# A nanobody against a Psychrosphaera Hpt domain

Our target was an Hpt domain-containing protein from an unclassified Psychrosphaera. The site was a mostly helical surface with an adjoining loop, and the binder was a 126-residue nanobody.

Target sequence: MAIDGISQIDGFDTGLGIKNCMDDESLYLSIVGMYVTQLKQNVIDLQAQFDLSDWESYGKTCHSIKGASASVGAVKIQQESSVLEAAGKNSDELTISDLHNEFLQLLSTTYEALESL

Starting nanobody: QVQLVESGGGLVQPGGSLRLSCAASGSTSGVIGMGWYRQAPGKQRELVAHISIDGYTNYADSVKGRFTISRDNAKNTVYLQMNSLKPEDTAVYYCNEVYGREDDDGYYPYINESSWGQGTQVTVSS

Co-folded model of the target and the binder:
Amino acid sequence: MAIDGISQIDGFDTGLGIKNCMDDESLYLSIVGMYVTQLKQNVIDLQAQFDLSDWESYGKTCHSIKGASASVGAVKIQQESSVLEAAGKNSDELTISDLHNEFLQLLSTTYEALESL
Amino acid sequence: QVQLVESGGGLVQPGGSLRLSCAASGSTSGVIGMGWYRQAPGKQRELVAHISIDGYTNYADSVKGRFTISRDNAKNTVYLQMNSLKPEDTAVYYCNEVYGREDDDGYYPYINESSWGQGTQVTVSS
């Protein structure tokens, strides 16, 4: 049941995520729970880093999001965090400013959707 | 070197209950949770239940509503309360730690295959 709910979230590939969790659906669901906890903290950290113009830390936070997203099969977040990781490394403030709010909204709506399952 | 010791198994009639314990010592950094597994003769080992270090739990469909995993952080011990036992629950039960590794390519949960203990036998028979 929970797997079907996760699969309905835009940008999730649960087949990929389950493979990354040793083909174990029960383990996958536990790891997704940990992902929710991470995303909540990431939203807080990214906003603080954005407010301080700390692009190096912003890029590092996006790197962590990218890795965790790849593991659970959150391919949309993985793709968007990869763009922002590179922008952070290059101190590309224009790209970050253009994408920041919509990225945080994506993270927030995603962890809220996962929690409702 | 981590060591895992399972206990609490036994012979029980259908509908009975057992409580398994898993004591872990020598754990290294990177542990993200603990799992209970079982292996019946001629079958592959399967995950029964998992509890994360954050307390998130999950169960195999075959045991939902009957089994409860819990953790005593002070004793570094994980329990599996098994109620309404059925003959198909007969197996050797093992616990193991689940580790997380992060690198440039992603976050990878895994089990240290060299750390499996002896397990504890659960037999459900009339």

Every structure and binding effect here was inferred by computation, and none was observed experimentally. Numbering runs sequentially along each chain, without an antibody scheme. I will mark the target's residues as such; all others belong to the nanobody. A script chose the mutations, applying them to the best design so far, the parent.

## Around the helix beside CDR2

Trial 1 made Y59R in CDR2, where the tyrosine's backbone hydrogen-bonded to target S26. Predicted affinity decreased, and the parent stayed. The variant could not be placed confidently, and a backbone contact does little to explain why the side chain mattered.

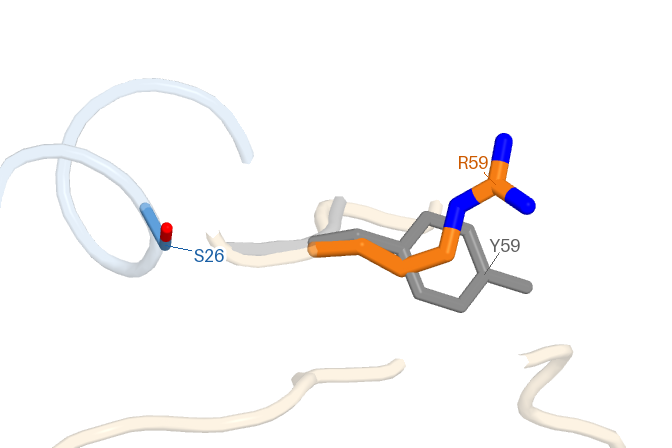
Y59R overlaid on the parent's pose near target S26, with old side chains gray, new ones orange and target residues blue. Each close-up shows one of several predicted models, with close polar atoms joined by dashes; the text counts only contacts that most of the models share.

Trial 2 paired G33V in CDR1 with I111N in CDR3. The glycine had no stable contact, and the isoleucine lay against target M22. The pair was predicted to be strongly beneficial and became the parent. V33 now met target L27, while N111 still touched target M22. Framework Y37 gained a hydrogen bond to target D24 and Y108 reached target A70, although L47 lost contacts. Valine plausibly filled a hydrophobic gap, but we cannot divide the credit.

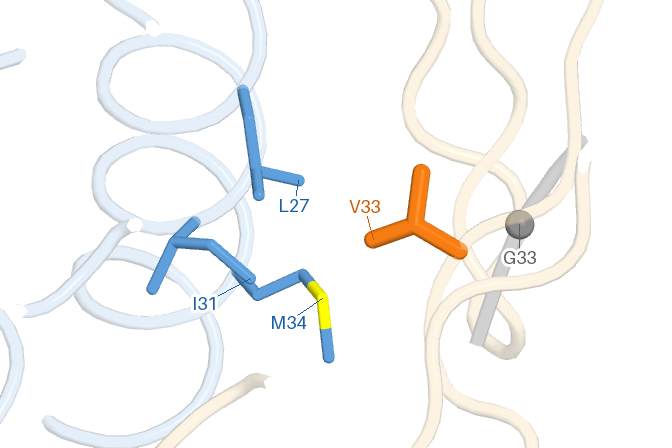
G33V beside target L27, I31 and M34.

Trial 3 combined Y56F, N58S and Y110R. Y56 rested on target S30 and G33, N58 hydrogen-bonded to the backbone of target S26, and Y110 grazed target M22. The variant scored below the parent. F56 moved to target T37, S58 touched target S30 without the old hydrogen bond, and V33 left target L27. R110 stayed peripheral, so I suspect the CDR2 changes loosened the fit.

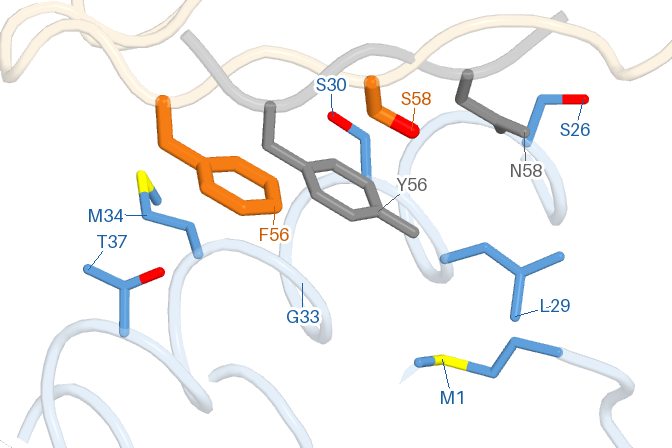
Y56F and N58S near target S26, S30, G33 and T37.

In trial 4 came S52P and Y110L, replacing a serine against target M34 and that same peripheral tyrosine. This was computed to be unfavorable. P52 still touched target M34 and L110 brushed target N20, but the pose shifted, costing Y56 its packing and N58 its hydrogen bond. Proline may have constrained CDR2 awkwardly, though it was not tested alone.

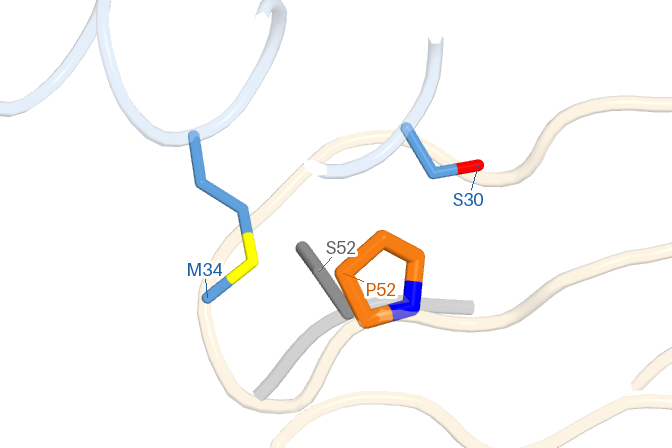
S52P beside target S30 and M34.

## CDR3 and its partners across the site

Trial 5 introduced Y108D and N111Q. The tyrosine spanned target N20, A70 and S71, and the asparagine touched target M22. Predicted affinity fell sharply, and no reliable pose emerged. Trading a broad ring for a short, charged side chain could have removed useful packing, but the longer glutamine may have contributed.

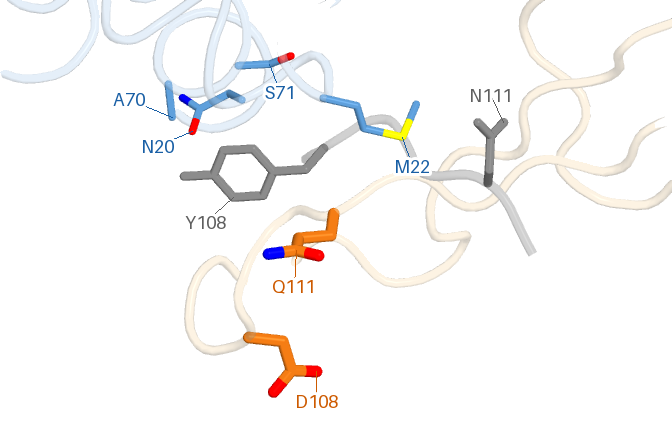
Y108D and N111Q overlaid on the parent's pose near target N20, M22, A70 and S71.

Trial 6 brought together I32F, N58R and Y108I. I32 lightly touched target I31 and M34, N58 bonded to the backbone of target S26, and Y108 covered the patch just described. The combination was predicted to be highly deleterious. With the pose uncertain, added bulk at 32 or 58 and the missing ring at 108 all remained possible causes.

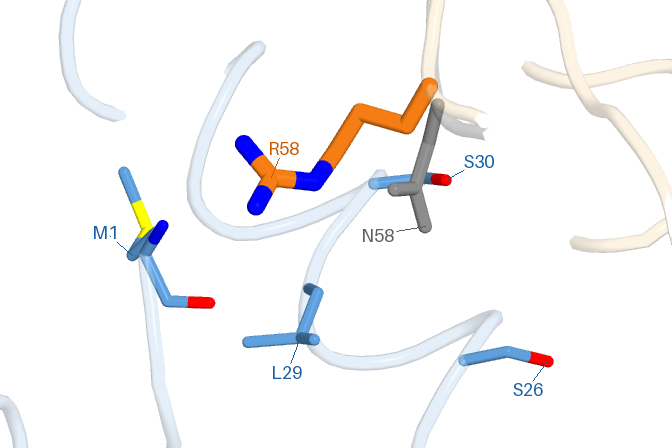
N58R overlaid on the parent's pose near target S26, L29 and S30.

Trial 7 made D54N, N58L and Y107F. D54 skimmed target M34 and T37, and N58 still held its hydrogen bond. Y107 lay on target G67, its backbone bonding to that residue's backbone and to target S71. Predicted affinity increased, and all three mutations were carried forward. N54 settled against target M34, L58 packed against target S26, and F107 kept the tyrosine's contacts. So the hydroxyl at 107 and the hydrogen bond at 58 looked dispensable, and a neutral amide may have suited the methionine better than a charge.

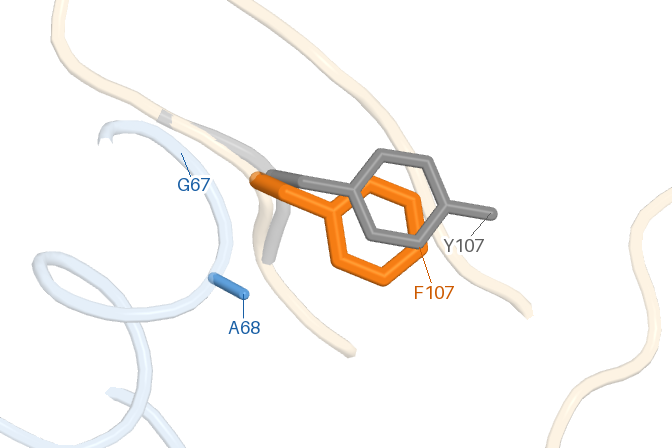
Y107F beside target G67 and A68.

Trial 8 tried Y56W, D105I and P109D. Y56 sat on target S30 and G33, D105 grazed target A70 and Q78, and P109 nestled against target N20, C21 and L27. The variant scored far below the parent. In a shifted pose, W56 retained only target G33, and neither I105 nor D109 made a stable contact. F107 left target G67, and E102 lost a hydrogen bond to target H63. Aspartate probably suited the proline's partly nonpolar niche poorly, though tryptophan's bulk could also have mattered.

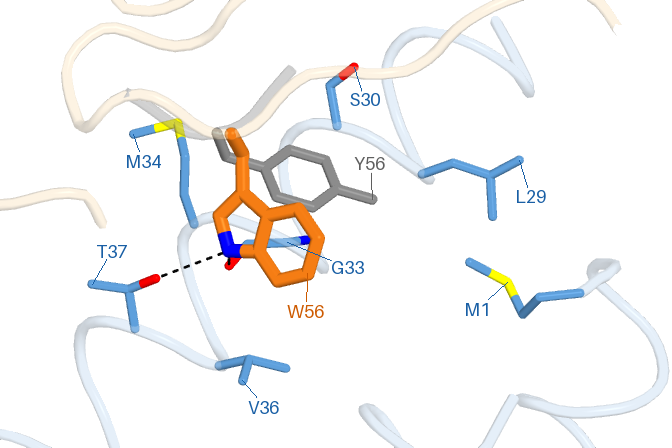
Y56W near target L29, S30, G33 and M34.

In trial 9, Y56R and N111D replaced the ring on target S30 and G33 and the amide on target M22. The pair was computed to be very unfavorable, and the model found no convincing pose. Both mutations put charges against uncharged partners, which may have been costly.

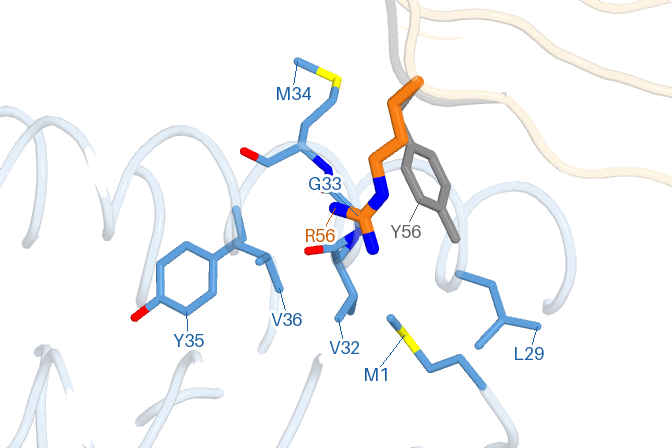
Y56R overlaid on the parent's pose near target L29, G33 and M34.

## Side chains along the central helix

Trial 10 made a single mutation, S52T, at the serine touching target M34. It was predicted to be beneficial and gave us a new parent. T52 contacted both target S30 and M34, and nearby N54 gained a hydrogen bond to the backbone of target M34. The extra methyl group likely filled a small space and steadied the loop while preserving the hydroxyl.

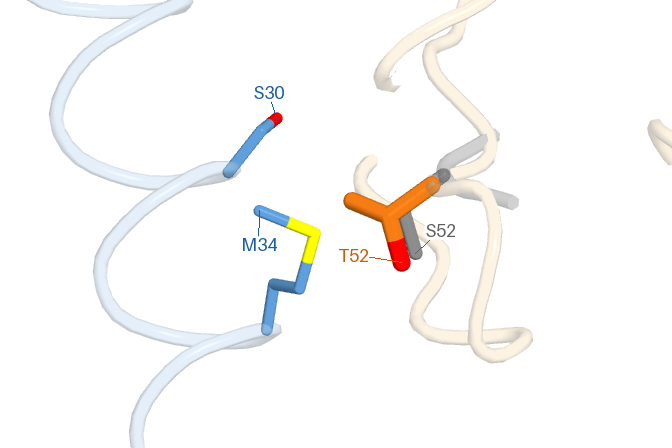
S52T beside target S30 and M34.

Trial 11 was L58I, at a leucine that now only brushed target S26, L29 and S30. Predicted affinity decreased. Isoleucine brushed the same three residues, so the contacts did not explain the difference.

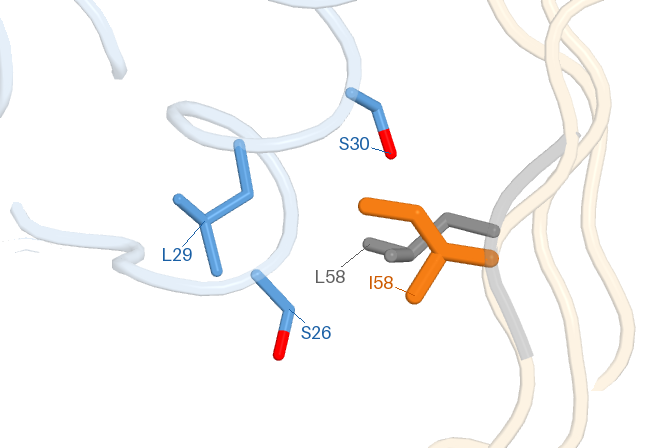
L58I beside target S26, L29 and S30.

Trial 12 coupled V33D with Y108W. The valine met target L27, and the tyrosine covered target N20, A70 and S71. This variant scored well below the parent and lacked a dependable pose. Burying a carboxylate against leucine would be expensive, and tryptophan might have been too large for the tyrosine's place.

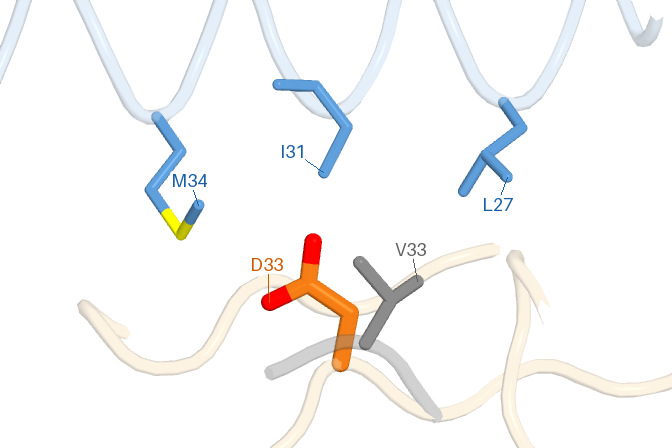
V33D overlaid on the parent's pose near target L27, I31 and M34.

Trial 13 tested T52N, where threonine touched target S30 and M34. The mutation was predicted to be strongly deleterious. N52 kept only target M34, N54 lost both its bond and its packing there, and Y56 left target S30. This position apparently needed a compact side chain, and the longer amide disturbed its neighbors.

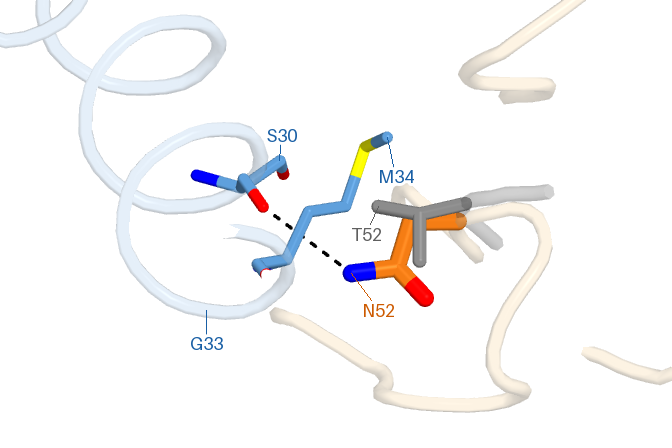
T52N near target S30, G33 and M34.

## CDR3 at the neighboring helix

Trial 14 made E102D, shortening the glutamate that hydrogen-bonded to target H63. Predicted affinity dropped steeply, and the pose became uncertain. Since the charge was unchanged, reach was the likely issue: aspartate is one methylene shorter.

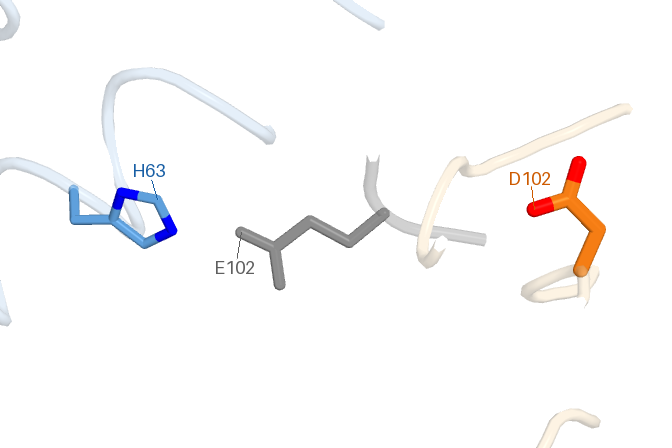
E102D overlaid on the parent's pose near target H63.

Trial 15 combined N54D and F107L. N54 touched target M34 and T37 and bonded to the former's backbone, while F107 lay on target G67 and bonded to it and to target S71. The pair was computed to be unfavorable. D54 kept only its packing with target M34, L107 kept only the bond to target S71, and E102 lost target H63. Aspartate lacks the amide's hydrogen-bond donor, and leucine may cover a glycine less well than a flat ring does.

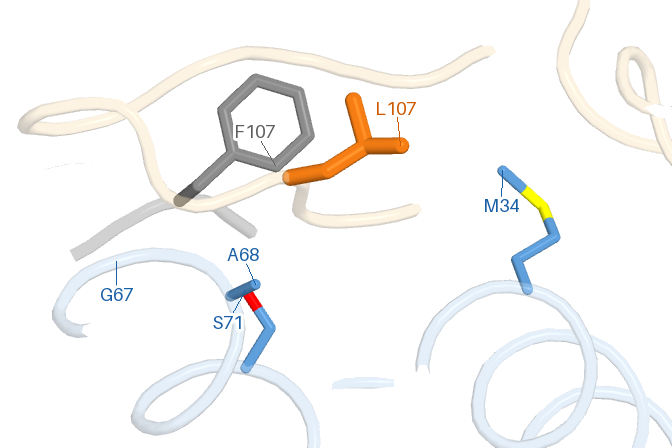
F107L near target M34, G67, A68 and S71.

Trial 16 made V33I, F107M and N111I, at residues contacting target L27, target G67 and S71, and target M22, respectively. The variant scored far below the parent. The pose moved, and both isoleucines gained partners, including target I31. However, M107 merely grazed target S64, E102 lost its bond, and Y108 left target N20 and A70. The added hydrophobic contact apparently could not compensate for a displaced CDR3.

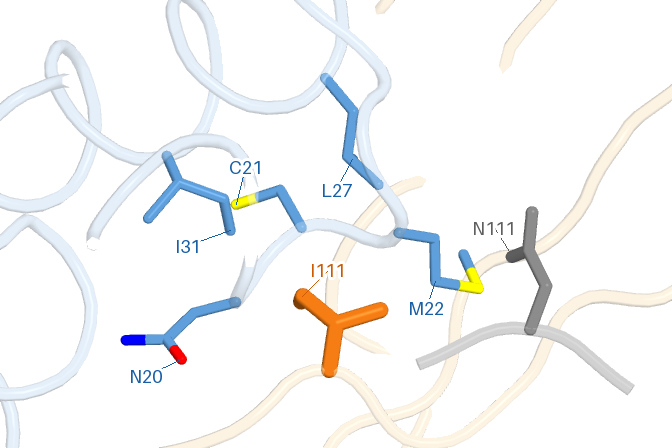
N111I near target C21, M22, L27 and I31, with the parent overlaid on the new pose.

## What this target asks of a binder

The best design came from trial 10 and carried G33V, S52T, D54N, N58L, Y107F and I111N. It scored far above the start, with a confidently predicted interface.

Final nanobody: QVQLVESGGGLVQPGGSLRLSCAASGSTSGVIVMGWYRQAPGKQRELVAHITINGYTLYADSVKGRFTISRDNAKNTVYLQMNSLKPEDTAVYYCNEVYGREDDDGFYPYNNESSWGQGTQVTVSS

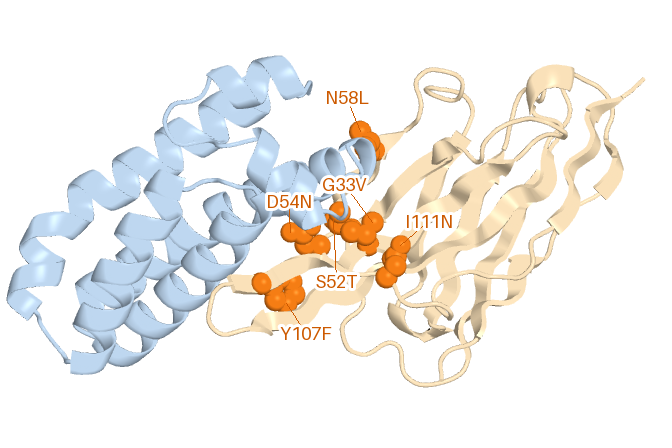
The final complex, with the target pale blue, the nanobody pale orange and side chains differing from the start as orange spheres.

Along the central helix, the predictions favored a small hydrophobe at 33 against target L27, threonine at 52 between target S30 and M34, and asparagine at 54 bonding to the target's backbone. Tyrosine at 56 covered target S30 and G33, and leucine was preferred to isoleucine at 58. H50, never varied, hydrogen-bonded to target S30.

In CDR3, they favored glutamate at 102 reaching target H63, an aromatic ring at 107 over target G67, tyrosine at 108 across target N20, A70 and S71, and proline at 109 beside target C21. Asparagine at 111 accompanied these, against target M22.

The predictions argued against new charges on the uncharged patches, an amide at 52, a shorter acid at 102 and losing the rings at 107 and 108. The evidence was clearest at 52, 58 and 102, which were mutated alone; most other preferences rested on combined mutations.